# Mutating a nanobody against a phage protein

The starting design is a 122-residue nanobody (VHH) that sits across a β-sheet of its target, a phage protein.

Target sequence: MKNLEELKNRAIESGFKYAYGRFEEEVTPPHLIVTSPESDNFSADDKVFLKVNSLILELTTIKKDLEIENKIEENILYDVVWSKEETNIDDENVYNVSYFFEI

Starting nanobody: QVQLQESGGGLVQAGGSLRLSCAASGTTIKNSGAGWYRQAPGKERELVAGISFFGSTGYADSVKGRFTISRDNAKNTVYLQMNSLKPEDTAVYYCAVIRYLPDRRGEFEKYWGQGTQVTVSS

A model of the two together, with the target as the first chain:
Amino acid sequence: MKNLEELKNRAIESGFKYAYGRFEEEVTPPHLIVTSPESDNFSADDKVFLKVNSLILELTTIKKDLEIENKIEENILYDVVWSKEETNIDDENVYNVSYFFEI
Amino acid sequence: QVQLQESGGGLVQAGGSLRLSCAASGTTIKNSGAGWYRQAPGKERELVAGISFFGSTGYADSVKGRFTISRDNAKNTVYLQMNSLKPEDTAVYYCAVIRYLPDRRGEFEKYWGQGTQVTVSS
């Protein structure tokens, strides 16, 4: 995976509702949101301080769904090293899986 | 409450080594970004070394090859190994941690330590 455009294309081709940062409207699960913590949280001048983009791909579902997780891992994140964290978001009655990776 | 406690600073002769530690409490640093900044008298704070939440590292040109950032998730601690120290490395060194908030999707918080003095004598 080379860049955010390729990530977006893989997500859309896999049939996911997808946004960078946030959706402009309410979107029902399942959906994907991607964020990039490094773009705003470490100062960088013209020197490339970190040569990789650290990304978080967040899957939101109504309940834990291994089939959807496998689809992401096999069809979107198949050529990157990733880790994941999972939690219920009780206030919203949804399940969240966050995939951490670099491109 | 997230707190970062820095240690390991002090006085050292040029050519010497120091290891700075940044112990985090109130959060885990697993899947967190971290960095070391420094500020010399009369100068702006500058980023010296960073480590991404997946473990990729980056360095300012002035310290590349001499400094190494690392993270120990079991000890919840970020390190800066400083070798071949020069008088120009004299500064207050600050740790910063960027914490991902998994229950608030897409949100991050940045925390700072109070700083530790490093003084390199010629």

Numbering runs sequentially along each chain, not by an antibody scheme. CDR2 lies against the target's Phe100 and Glu102, CDR3 reaches over Ile56 and Glu58, and CDR1 touches Ser83 and Glu85. The nanobody's framework Leu47 rests on target Phe42 and Phe49.

All structures and binding changes here are computed predictions, not laboratory observations. Each variant is compared with the template, the best design so far. Mutations are always in the nanobody.

## Variant 1: K30Y, F54E

With K30Y in CDR1 and F54E in CDR2, predicted binding is weaker. In the template, Lys30 only grazes target Glu85, while Phe54 lies against target Val81, Trp82 and Glu102. The variant has no reliable pose, but putting an acid on that partly greasy patch, beside another acid, is a plausible problem.

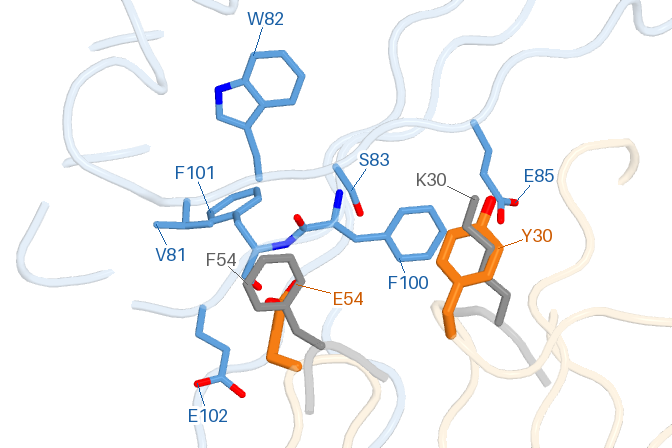
F54E and K30Y near target Val81, Trp82, Glu85 and Glu102, with old side chains gray, new ones orange and target residues blue. Dashes in these pictures mark polar contacts in a single prediction; a bond that most other predictions lack is treated as absent in the text.

## Variant 2: R105Y, K110F

The CDR3 pair R105Y and K110F ranks worse. Arg105 has a salt bridge to target Glu92 and a hydrogen bond to Thr60, and Lys110 bonds to the backbone of target Asn41. The aromatic replacements remove positive charge facing an acidic target, though without a trustworthy pose the cause is uncertain.

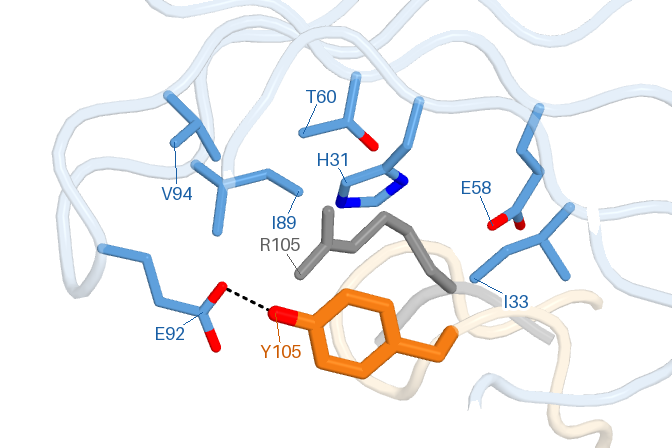
R105Y with target Glu58, Thr60, Ile89 and Glu92.

## Variant 3: S52R, G58L, F108E

Combining S52R, G58L and F108E gives a poorer predicted binder. The model cannot place it with confidence. The changes enlarge Ser52, which hydrogen-bonds to target Glu102, add bulk at Gly58 beside target Phe49, and put a charge where Phe108 covers target Pro37 and Ile56. Any of these could be responsible.

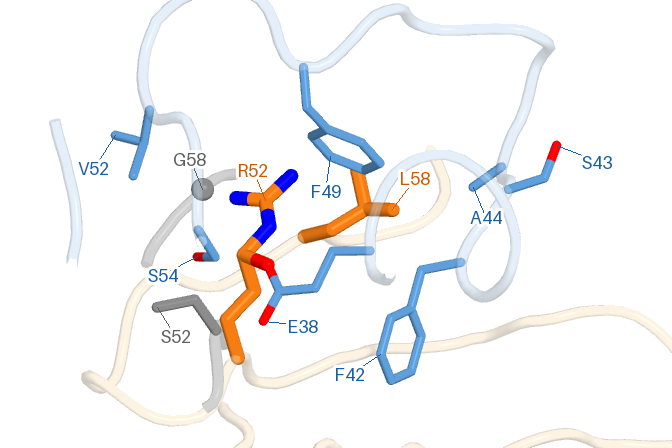
S52R and G58L among target Phe42, Phe49 and Val52.

## Variant 4: G33R, Y59E, G106P

With G33R, Y59E and G106P, the modelled interface improves. Gly33 hardly reaches target Phe42, whereas Arg33 lies against it, forms a salt bridge with Asp40 and hydrogen-bonds to the backbone of Asp40 and Asn41. Position 59 stays marginal, and Pro106 gives up glycine's backbone bond to target Glu58, although it may stiffen CDR3.

Arginine makes the most visible gain, but its share is not isolated. All three mutations enter the template.

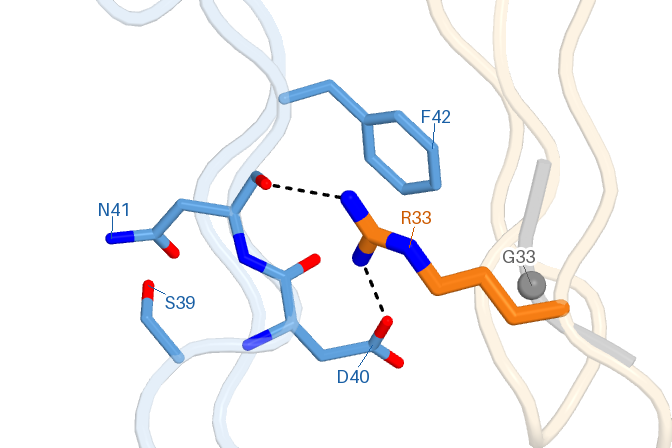
G33R beside target Asp40, Asn41 and Phe42.

## Variant 5: D103S

D103S, in CDR3, is predicted to improve binding. Asp103 rests against target Ile89, while Ser103 instead makes a backbone hydrogen bond to target Glu58. Removing a negative charge near the target's Glu58 and Glu92 probably helps the loop settle. The template keeps Ser103.

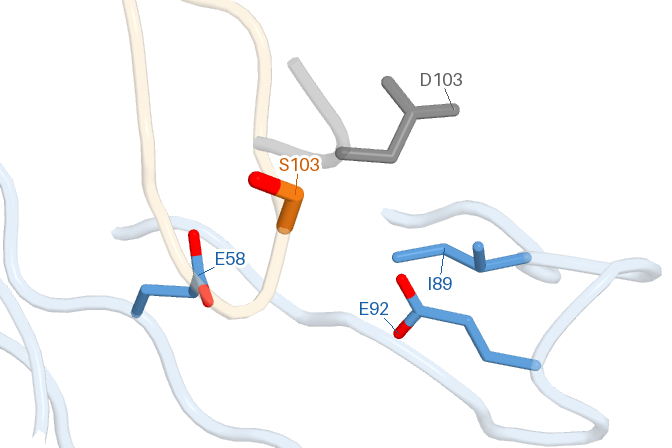
D103S with target Glu58, Ile89 and Glu92.

## Variant 6: R99N, Y100I

R99N with Y100I ranks far worse. Arg99 forms a salt bridge with target Glu85, and Tyr100 covers target Thr35, Ile56, Ser98 and Phe100 while hydrogen-bonding to Glu58. No dependable pose emerges, but asparagine lacks the charge, and isoleucine lacks both the ring and the hydroxyl.

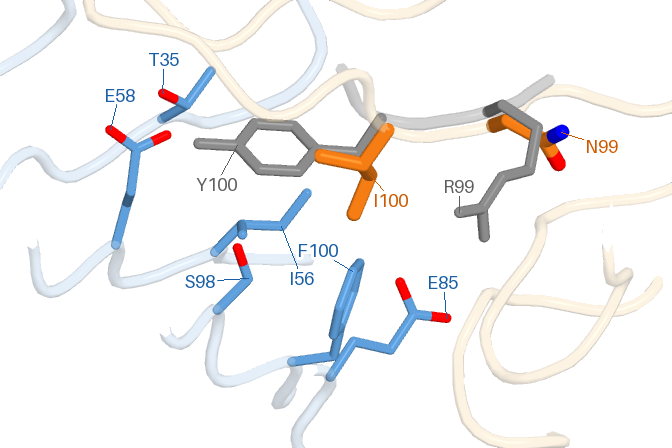
Y100I and R99N, laid onto the template's pose, near target Ile56, Glu58, Glu85 and Phe100.

## Variant 7: S52P, F53Q, R105S

Predicted binding is much weaker with S52P, F53Q and R105S. Pro52 touches target Leu50 and Val52 but cannot keep serine's hydrogen bond to Glu102. Gln53 trades phenylalanine's packing on target Pro37 and Phe100 for hydrogen bonds to Ser83 and Glu102, apparently a poor exchange. Ser105 loses contact with target Arg22, and the nanobody's Ser56 also lets go of Glu102.

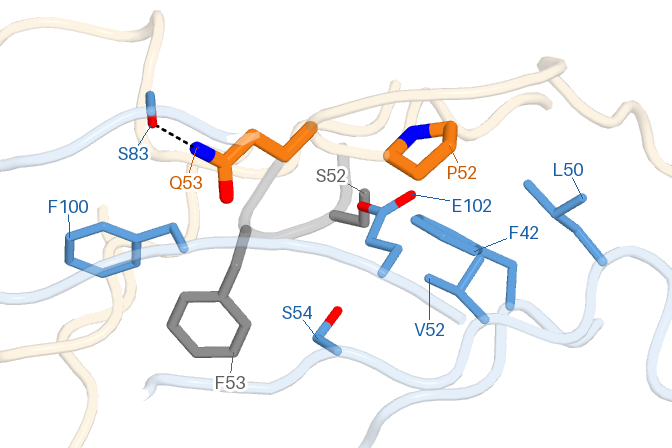
S52P and F53Q with target Val52, Ser83, Phe100 and Glu102.

## Variant 8: N31D, R104Y

N31D plus R104Y makes a far poorer predicted binder. Asp31 retains asparagine's contacts with target Ser83 and Phe100 but brings a negative charge close to Glu85. Tyr104 loses arginine's hydrogen bond to the backbone of target Val27 and only brushes Ile33 and Glu92. Both mutations make the nanobody more negative, which likely suits this acidic surface badly.

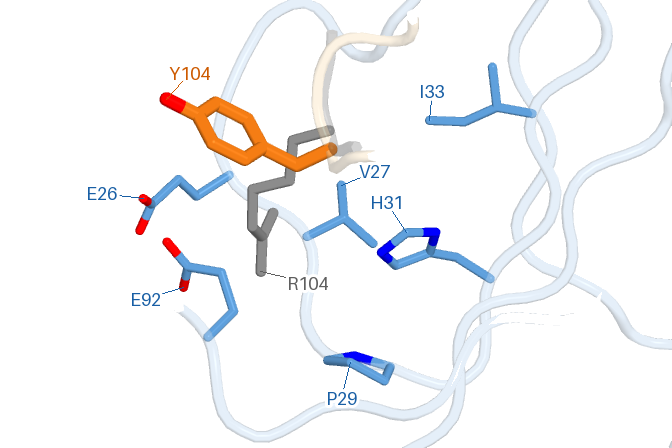
R104Y near target Val27, Ile33 and Glu92.

## Variant 9: R33E, F53R, G58N

R33E, F53R and G58N together rank about the same, and the template stands. Glu33 keeps contact with target Phe42 but loses arginine's bonds to Asp40 and Asn41. Arg53 holds on to target Phe100 but not Pro37, and Asn58 adds packing and a hydrogen bond to the backbone of target Phe49. Gains may offset losses, so the Asp40 salt bridge does not look indispensable.

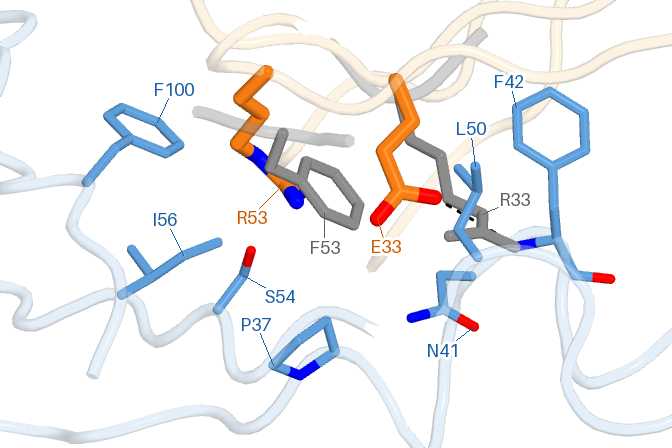
R33E and F53R with target Pro37, Asn41, Phe42 and Phe100.

## Variant 10: P106L

With P106L alone, the modelled interface deteriorates sharply. Pro106 now sits on target Ile33, whereas leucine moves to Gly21 and Thr35. The nanobody's Tyr100 loses target Thr35, and its Phe53 loses target Phe100. Even a salt bridge from Arg105 to target Glu92 does not compensate, suggesting that proline's compact, rigid ring helps position CDR3.

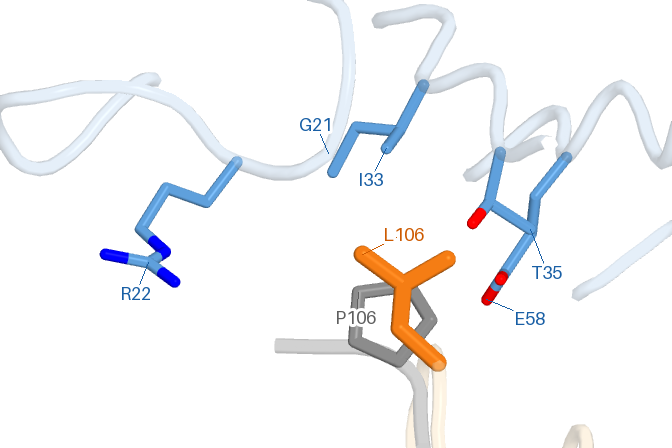
P106L among target Gly21, Ile33 and Thr35.

## Variant 11: S52R, E59Q

S52R with E59Q is predicted to impair binding greatly. Arg52 finds hydrogen bonds to target Asn53 and the Lys51 backbone, but serine's bond to Glu102 disappears, as does the one from nanobody Ser56. Position 59 skims target Phe49 either way. That points to position 52, where a long side chain seems to disturb CDR2.

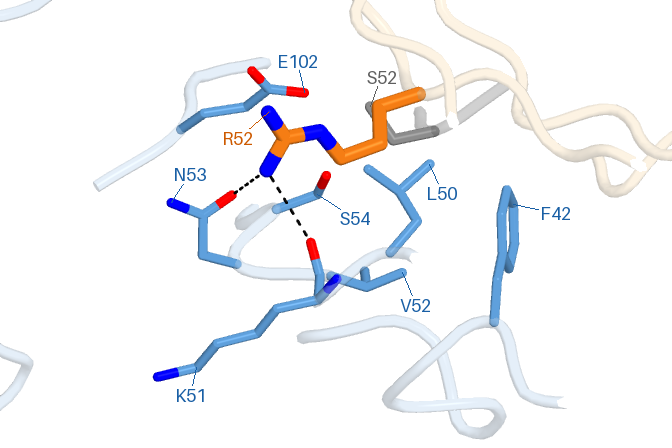
S52R with target Lys51, Asn53 and Glu102.

## Variant 12: F54I, S56R

Predicted binding is much stronger with F54I and S56R. Ile54 leaves phenylalanine's contacts with target Val81 and Trp82, adding Phe100 while keeping Phe101 and Glu102. Arg56 turns serine's hydrogen bond to target Glu102 into a salt bridge and also reaches the Lys51 backbone. Elsewhere, Arg104 pairs with target Glu26.

A compact hydrophobe and a long cation appear to suit this edge of the sheet, and both join the template.

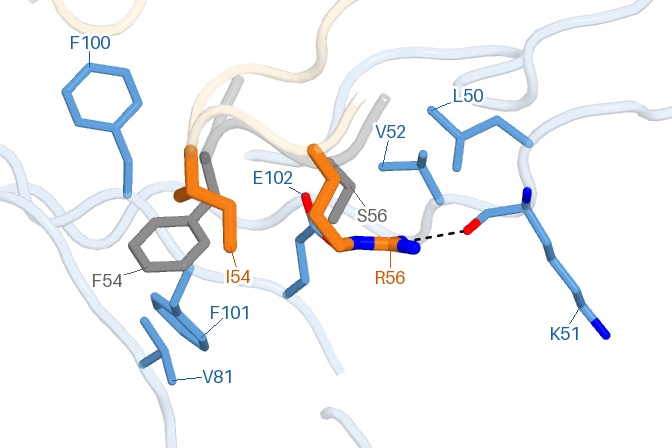
F54I and S56R near target Lys51, Val81, Phe100 and Glu102.

## Variant 13: Y100W

Y100W ranks worse. Tryptophan still covers target Ile56 and Phe100, but hydrogen-bonds to Ser98 instead of Glu58. The nanobody's Pro102 and Ser103 also lose their contacts with target Glu58, so the larger ring probably unsettles the loop around that acid.

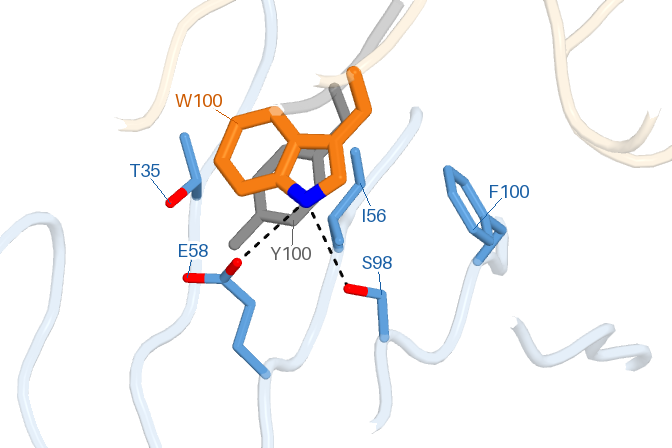
Y100W over target Ile56, Glu58, Ser98 and Phe100.

## Variant 14: R56Y

R56Y gives a poorer predicted binder. Tyrosine rests against target Glu102 but has neither the salt bridge nor the bond to the Lys51 backbone. This single change suggests that arginine contributes through charge and hydrogen bonding, beyond mere size.

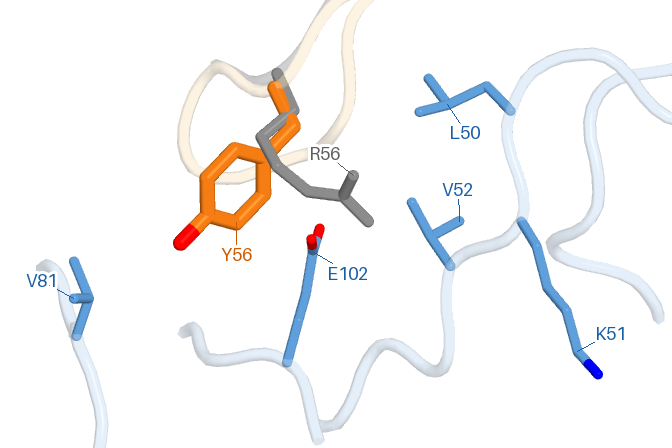
R56Y beside target Lys51 and Glu102.

## Variant 15: R33K

R33K leaves predicted binding essentially unchanged. Lysine keeps the salt bridge and backbone bond to target Asp40 and the contact with Phe42. It loses the bond to Asn41, which seems to matter little. Arg33 stays in the template.

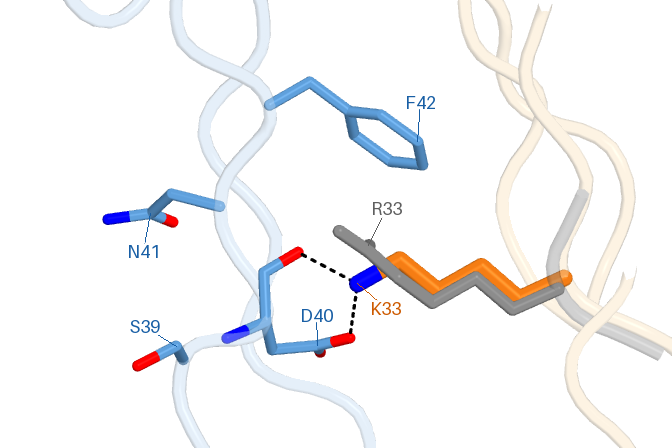
R33K with target Asp40, Asn41 and Phe42.

## Variant 16: R105W

R105W ranks level with the template and is not adopted. Arginine and tryptophan both lie against target Arg22, so this position appears not to need a charge in the current pose.

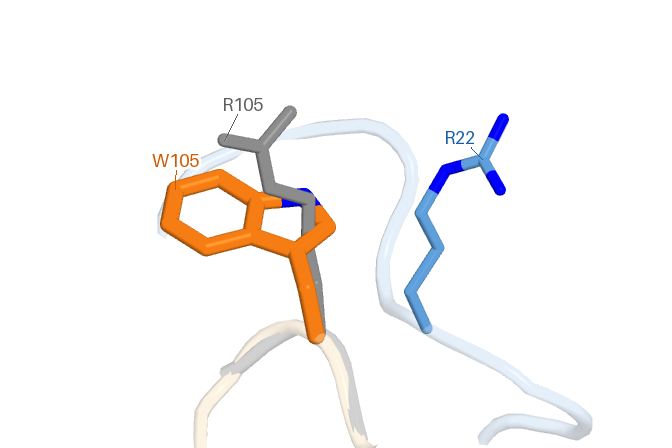
R105W next to target Arg22.

## Variant 17: R33F, G58F, P102N

With R33F, G58F and P102N, the modelled interface deteriorates greatly. Phe33 exchanges arginine's bonds to target Asp40 and Asn41 for packing on Pro37 and Phe49, while Phe58 meets target Val48. Asn102 loses most of proline's contact with target Glu58 and Asn96. The nanobody shifts, pulling its Leu47 off target Phe42, perhaps because the new rings are too bulky.

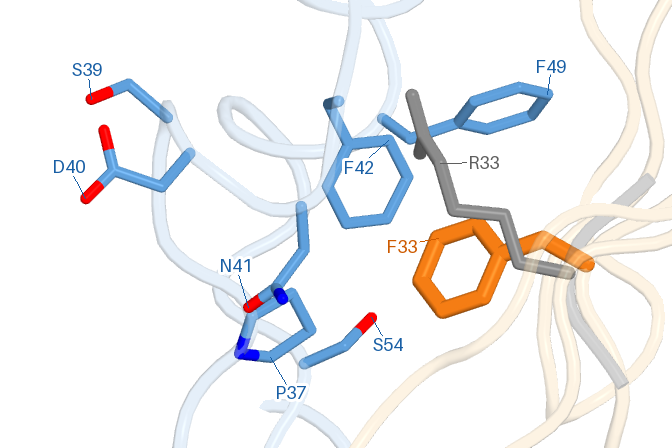
R33F among target Pro37, Asp40, Phe42 and Phe49.

## What this target wants from a binder

The best design is variant 12, carrying G33R, F54I, S56R, Y59E, D103S and G106P. It ranks far better than the start and has a confidently predicted interface.

Final nanobody: QVQLQESGGGLVQAGGSLRLSCAASGTTIKNSRAGWYRQAPGKERELVAGISFIGRTGEADSVKGRFTISRDNAKNTVYLQMNSLKPEDTAVYYCAVIRYLPSRRPEFEKYWGQGTQVTVSS

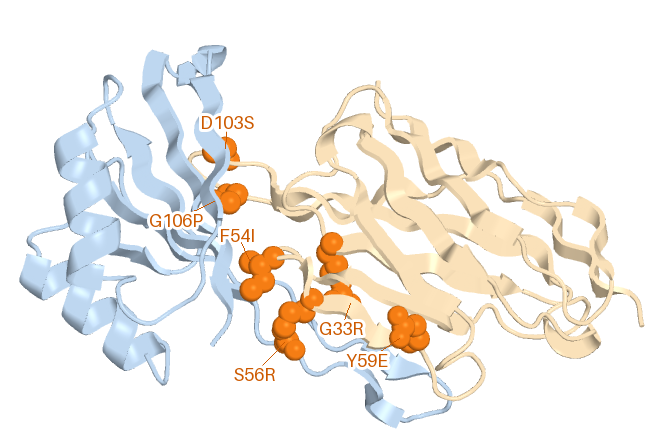
The final complex, with the target pale blue, the nanobody pale orange and side chains that differ from the start as orange spheres.

The predictions favor a hydrophobic center bordered by positive charges. The nanobody's Phe53, Ile54, Tyr100 and Phe108 cover the patch around target Pro37, Ile56 and Phe100, while its Leu47 covers target Phe42 and Phe49. Around these, Arg56 pairs with target Glu102, Arg99 with Glu85, Arg104 with Glu26 and Glu92, and arginine or lysine at 33 with Asp40.

Single mutations most directly support arginine at 56, tyrosine at 100, serine over aspartate at 103 and proline at 106. A small hydrogen-bonding serine at 52 also looks preferable, though it is only ever changed alongside other residues. Positions 33 and 105 allow some latitude.

The changes to avoid, as far as these predictions go, are new acids at 31, 54 or 108, aromatic bulk at 33 and 58, and anything that loosens the hold on target Glu58 or Glu102. The warnings about acids and bulk come from combined mutations and are less certain.